Side-chain swaps in a minibinder against a DUF3168 protein

The target is a DUF3168 domain-containing protein from Streptomycetaceae: MTIPTSTAPAARKYLFAQITQQITEDPLSSRSSLLIAYDDIGTDAEDDVIIVGSVTRQFGVNSMVGSGGGGWLDERYNIAVTIDVFRGGDDPAAVFDRACLLLDQVCAIVRADPTLGGAVLTARPMTSQTEGEWDPDASGRHSVVNLDIECYARI

The starting design is an 86-residue helical minibinder: SEELRELAERVLENGAQLAENEGKLVKAKAEAKKVEAEVKAAGNPSEAQKEKRLRARDVHGKTSMVVFHKAIFVQSLVNELIAALS

The two are predicted to dock like this:
């Protein structure tokens, strides 16, 4: 008998697919510069990056049937989504505004389907904004947003 | 187990990639710093100098982005390995 498998792979794949289909390049940029990555950014980046990343999870068991019957497995986990916007130049407002727009779009995808294609019972965005400059010597600006998608599923 | 060995190999492979990109970042940072100094010294930079600065900033910024997110990914693999060993 196989132990029930986690819902996180399906939830993450759905989120990645929807982000890829729905989120578009910056119309104010003269070049296509949007990378949507699954877990690993790889070796090259674009001006706009969205990483559908790691899952932090804890399995639980909630037996609704006595000790001699079956139960179910509760899963609670976060899917980390990182947004990173970089522009060469000194316009921190433009970078921040673009990062916020991307954040809003990811949140809208989750709110439009809080079951993530039926992979979970509920999913909701929990926003965390982290301001950062990678290197003050770079003469460019970036904004990094870390977003957790809190997921609850019953297997 | 085979799963544990494969995870350890992923940690090592991605750690090596991170180190390689950290080396690229050192070089990209030095080049960007040099070009910024050249443009500042020019006072009225040519179009060729402005283009060179833009490319150097782009390489530095994007290499920095790769290193930053790759380090996070490597840490997540390490955490997964630690969990599998416990």
């Amino acid at each position: 008998m196989t132990i029930p498998t986690s819902t996180a792979p399906a939830a993450r794949k759905y989120l990645f697919a929807q982000i890829t289909q729905q989120i578009t390049e910056d119309p104010l940029s003269s070049r296509s510069s949007l990378l949507i990555a699954y877990d690993d950014i790889g070796t090259d980046a674009e001006d706009d990056v969205i990483i559908v990343g790691s899952v932090t999870r804890q399995f639980g068991v909630n037996s609704m049937v006595g000790s001699g019957g079956g139960g179910w497995l509760d899963e609670r986990y976060n899917i980390a989504v990182t947004i990173d916007v970089f522009r060469g130049g000194d316009d921190p407002a433009a970078v921040f505004d673009r990062a916020c727009l991307l954040l809003d779009q990811v949140c809208a995808i989750v709110r439009a389907d809080p079951t993530l294609g039926g992979a979970v019972l509920t999913a909701r965005p929990m926003t965390s904004q982290t301001e950062g400059e990678w290197d003050p010597d770079a003469s460019g600006r970036h904004s990094v947003v870390n977003l957790d998608i809190e997921c609850y599923a019953r297997i | 187990s085979e799963e544990l060995r494969e995870l350890a190999e992923r940690v090592l492979e991605n750690g090596a990639q991170l180190a390689e990109n950290e080396g690229k970042l050192v070089k990209a940072k030095a080049e960007a710093k040099k070009v910024e100094a050249e443009v500042k010294a020019a006072g009225n930079p040519s179009e060729a100098q402005k283009e060179k600065r833009l490319r150097a900033r782009d390489v530095h910024g994007k290499t920095s982005m790769v290193v930053f997110h790759k380090a996070i990914f490597v840490q997540s693999l390490v955490n997964e390995l630690i969990a599998a060993l416990s």

The site combines strand residues of the target, including V49, I51, D84 and F86, with acidic loops at D39 to D47 and D135 to G140. The binder meets it mainly through helix 2. Every structure and every effect on binding described here is a computed prediction, not a measurement. Swaps are always in the binder, and each variant is compared with the parent, the best design so far.

1. With E36F+H60Q+M65E, the predicted affinity for the target falls sharply, and no reliable pose emerges. In the parent, E36 and H60 have little or no contact, while M65 lies against target I41, A45, V49, D84 and F86. A carboxylate among greasy side chains and beside an aspartate is the likeliest culprit, though it is not tested alone.

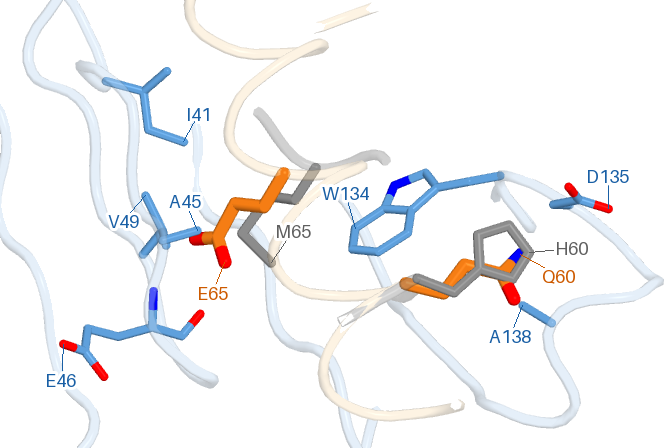
M65E and H60Q laid onto the parent's pose near target I41, V49 and A138, with old side chains gray, new ones orange and target residues blue. In every panel, a dashed line is a polar contact in that particular model; the description keeps to bonds found in a majority of the models.

2. Swapped into the parent, H69F impairs predicted binding. H69 touches target I41 and I51 and hydrogen-bonds to D84. Phenylalanine keeps the packing and reaches T82, but cannot donate that bond, which probably costs more than the added contact returns.

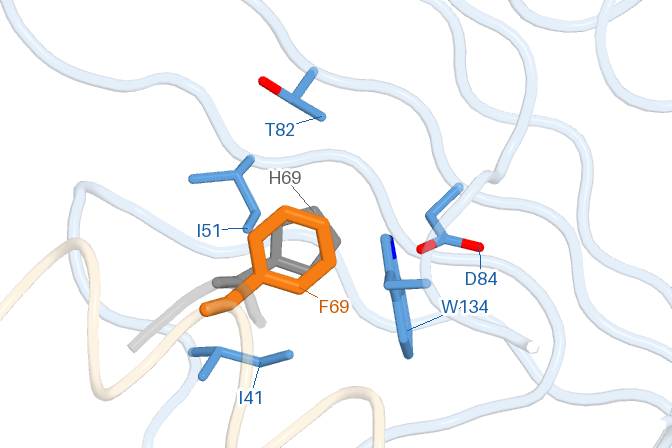
H69F beside target I41, I51, T82 and D84.

3. With E36N+R57L+G61S, the modelled hold on the target loosens greatly, and the binder cannot be placed with confidence. In the parent, R57 rests on target S139, G61 grazes F86 and E36 has no lasting partner. Losing a positive charge or crowding the space by the glycine could each hurt, but the effects cannot be separated.

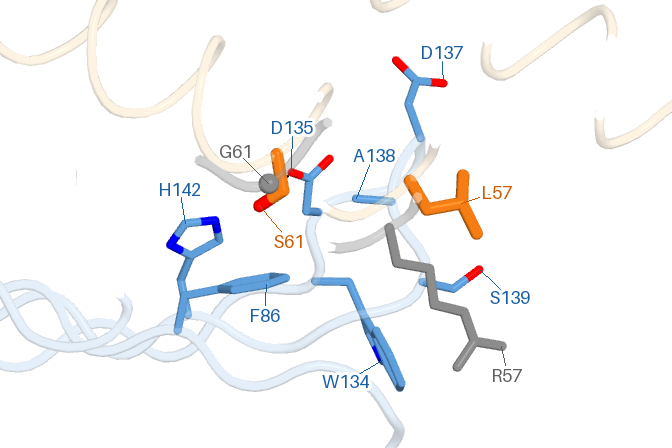
R57L and G61S near target F86, S139 and H142.

4. The binder is modified through V66E, and its predicted affinity drops steeply, leaving no dependable pose. V66 sits against target T43, D44 and A45. Glutamate presumably fails because it pushes a longer, negative side chain into an already acidic loop.

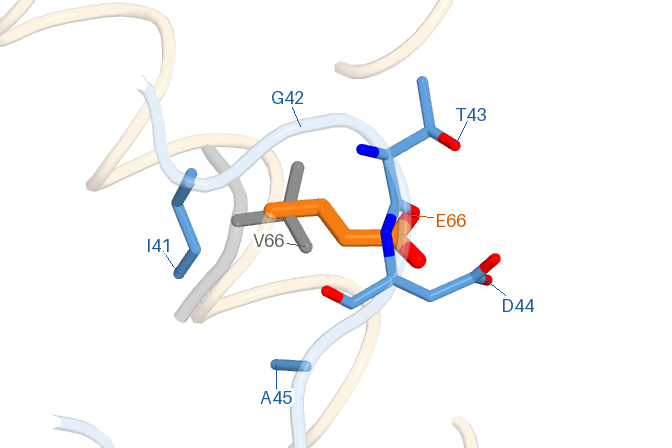
V66E laid onto the parent's pose beside target T43, D44 and A45.

5. The K29M+R57Y+F73D substitutions greatly reduce predicted affinity, and the pose is uncertain. The parent's K29 brushes target D137, R57 meets S139, and F73 lies on D39 and D40. Together the swaps remove two positive charges and add a negative one facing aspartates, so worse electrostatics is a reasonable inference.

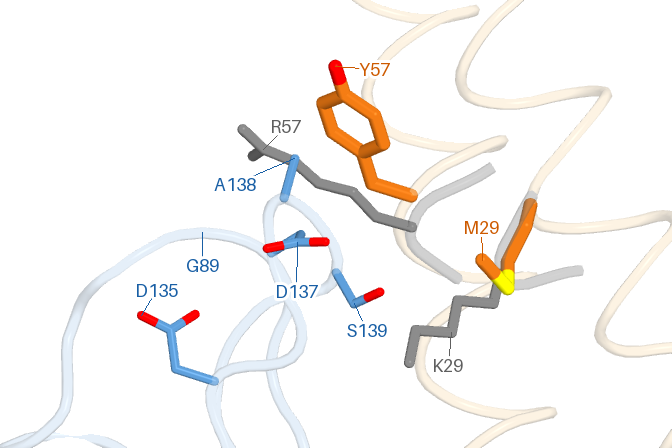
R57Y and K29M near target D135, D137 and S139.

6. With H69Y, the predicted affinity rises. Like histidine, tyrosine contacts target I41 and I51 and hydrogen-bonds to D84, and like phenylalanine it reaches T82. Since it differs from the phenylalanine of variant 2 only by a hydroxyl, the position appears to reward a ring that also offers D84 a donor. This variant becomes the parent.

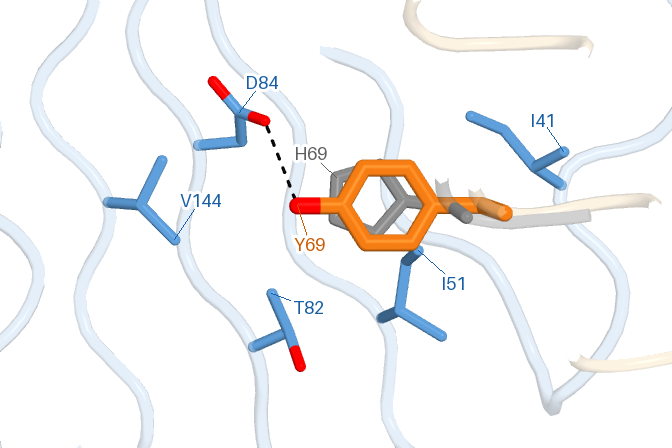
H69Y among target I41, I51, T82 and D84.

7. Introduced into the new parent, H60W+M65H+F68V severely impairs computed binding. H65 hydrogen-bonds to target D84 and touches H142, but gives up methionine's contacts with I41, A45, V49 and F86. W60 stays on D137 and A138 without histidine's bond to the D137 backbone, and position 68 has no regular contact before or after. The lost nonpolar packing at 65 is a plausible cause, consistent with variant 1.

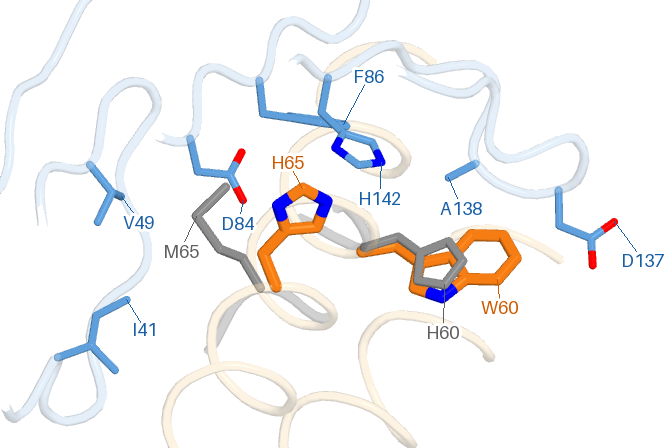
M65H and H60W with target V49, D84, F86, D137 and H142.

8. With K33R+S64M+F73Y, the predicted hold tightens. Positions 33 and 64 previously had no persistent contact; now R33 brushes target D137 and A138, and M64 brushes D135 and S139. Y73 covers D39 and D40 as phenylalanine did. These small changes do not clearly explain the gain, and all three swaps pass into the parent.

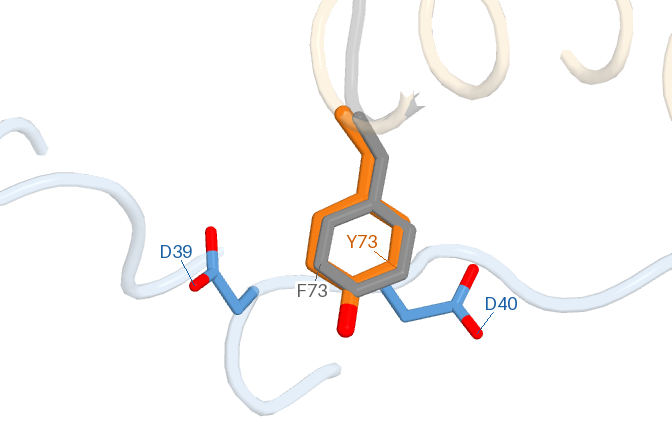
F73Y against target D39 and D40.

9. The binder is altered through R57H+K62H+M64F, and its predicted affinity falls. H57 keeps target S139 but loses arginine's packing and backbone hydrogen bond at G88. H62 hydrogen-bonds to D47 and touches F86, whereas lysine lay along A45 to D47 and formed a salt bridge with D47. F64 finds W134. The new contacts seem a poor trade for long, positive side chains.

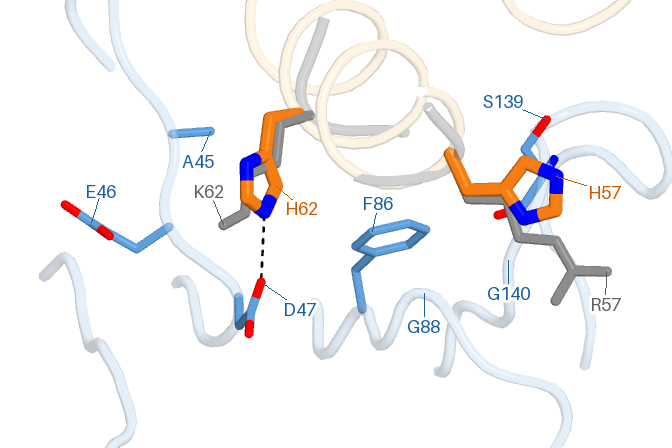
R57H and K62H near target D47, F86, G88 and S139.

10. The V66E substitution, now made in the current parent, again greatly reduces predicted affinity and yields no trustworthy pose. Valine's contacts with target T43, D44 and A45 are the same as before, and the gains elsewhere evidently do not compensate for an acid here.

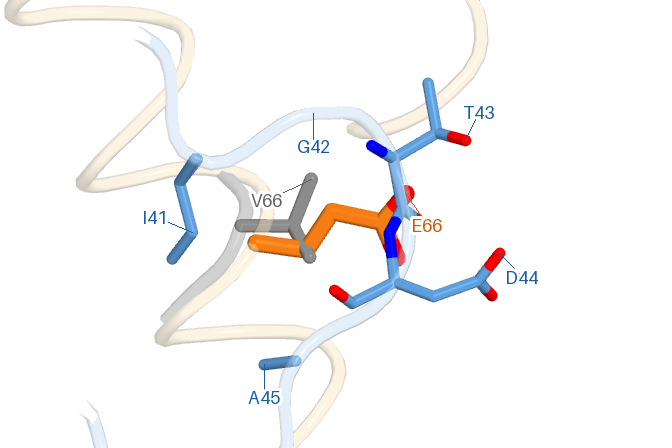
V66E laid onto the current parent's pose along target I41 to A45.

11. With H60R+F68D+K70H, the computed affinity falls a long way, and the binder's placement is unresolved. In the parent, H60 hydrogen-bonds to the backbone of target A138, F68 has no stable partner, and K70 pairs with D40 while touching G42. Removing that salt bridge and adding an acid may outweigh anything the arginine offers.

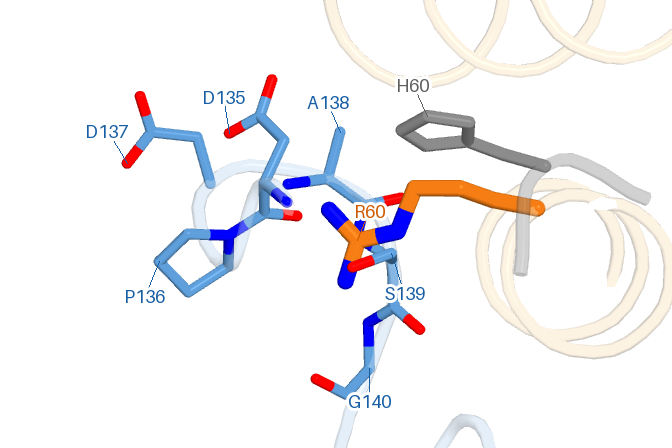
H60R laid onto the parent's pose beside target D135 to G140.

12. Swapped into the parent, R33H+E51Q+Y69L badly impairs predicted binding. L69 contacts target I41, V49, I51 and T82, but no longer touches or bonds to D84. Binder position 51 loses a salt bridge with target R31, and H33 loses arginine's light contact with D137 and A138. The result fits the value of a donor at 69, although the other swaps may share the blame.

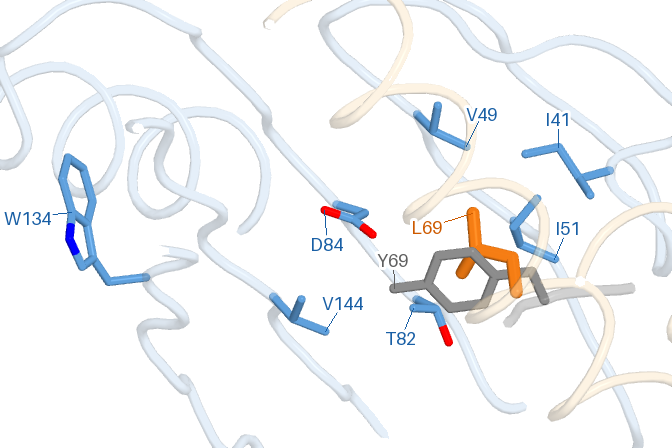
Y69L among target I41, V49, I51, T82 and D84.

13. With H60Y+F68K+Y73F, the modelled hold tightens. Y60 stays on target A138 and S139, exchanging histidine's bond to the A138 backbone for packing and a hydrogen bond with D135. K68 forms a salt bridge with E133, where phenylalanine had no consistent contact. F73 returns to its starting identity, still on D39 and D40. Engaging additional carboxylates likely explains the gain, though no swap is isolated. This variant becomes the parent.

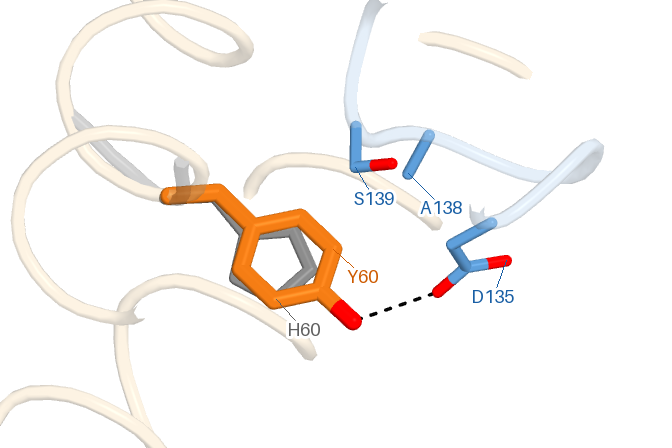
H60Y beside target D135, A138 and S139.

14. The binder is changed through E36D+K62Q+F73M, and its predicted affinity plunges, with no credible pose. The parent's E36 touches target D137, K62 pairs with D47, and F73 rests on D39 and D40. Glutamine cannot form the salt bridge and methionine lacks the flat ring, so either could contribute.

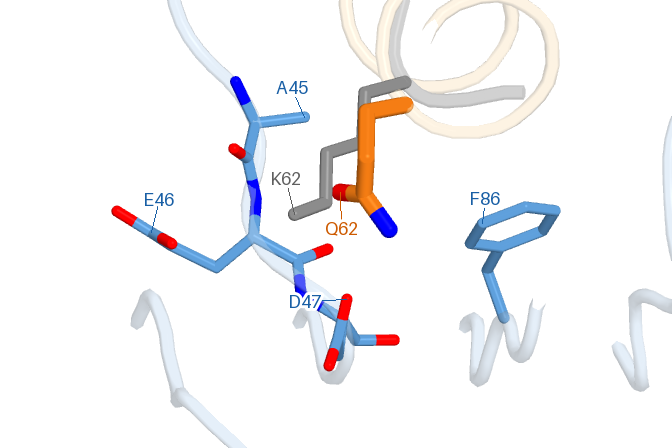
K62Q laid onto the parent's pose near target A45, E46, D47 and F86.

15. The N21Y+A32V+R57L substitutions reduce predicted affinity. Y21 makes fuller contact with target T43 than asparagine did, but V32 loses alanine's contact with A138. L57 touches G88 and R141, giving up S139 and the bond to the G88 backbone. Elsewhere, binder K29 gains salt bridges with D135 and D137, while K62 loses its own with D47. The losses apparently dominate.

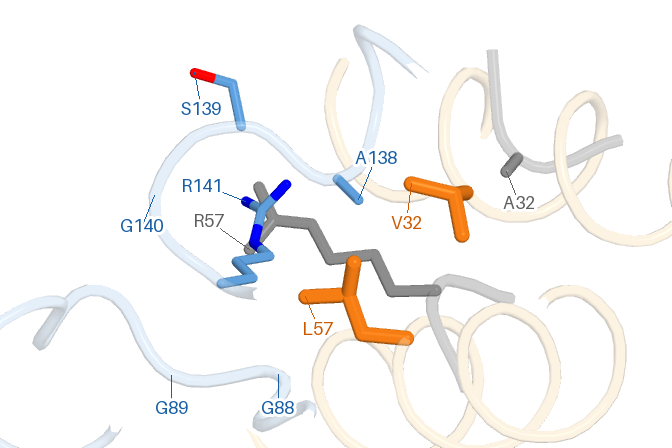
R57L and A32V near target G88, A138, S139 and R141.

The best design overall is variant 13, which carries K33R+H60Y+S64M+F68K+H69Y and is predicted to bind far better than the start, with a confidently modelled interface: SEELRELAERVLENGAQLAENEGKLVKAKAEARKVEAEVKAAGNPSEAQKEKRLRARDVYGKTMMVVKYKAIFVQSLVNELIAALS

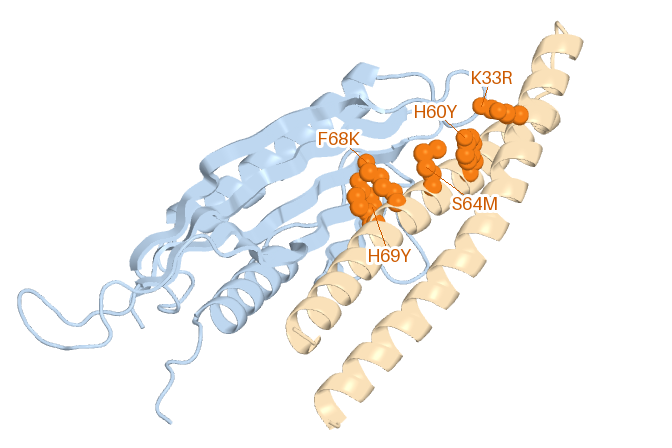
The final complex, with the target pale blue, the binder pale orange and side chains that differ from the start as orange spheres.

The predictions favor a binder with a well-packed center and a rim that complements the target's acids. At the center, binder position 69 does best with tyrosine, covering target I41, I51 and T82 while bonding to D84. Position 65 suits a flexible, nonpolar methionine over V49 and F86, and position 66 a small, uncharged valine against T43 to A45.

Around the rim, the favored binder residues are K62 for target D47, K68 for E133, K70 for D40, and R33, which in the final model forms salt bridges with D135 and D137. Binder R57 and Y60 supply hydrogen bonds to the G88 backbone and D135, and either phenylalanine or tyrosine at 73 covers D39 and D40. These preferences come from grouped swaps and are less certain than those at 66 and 69.

The predictions argue against new acids on the binding face, most clearly at 66 and probably at 65, 68 and 73. They also disfavor losing the donor at 69 or giving up the positive side chains at 57, 62 and 70.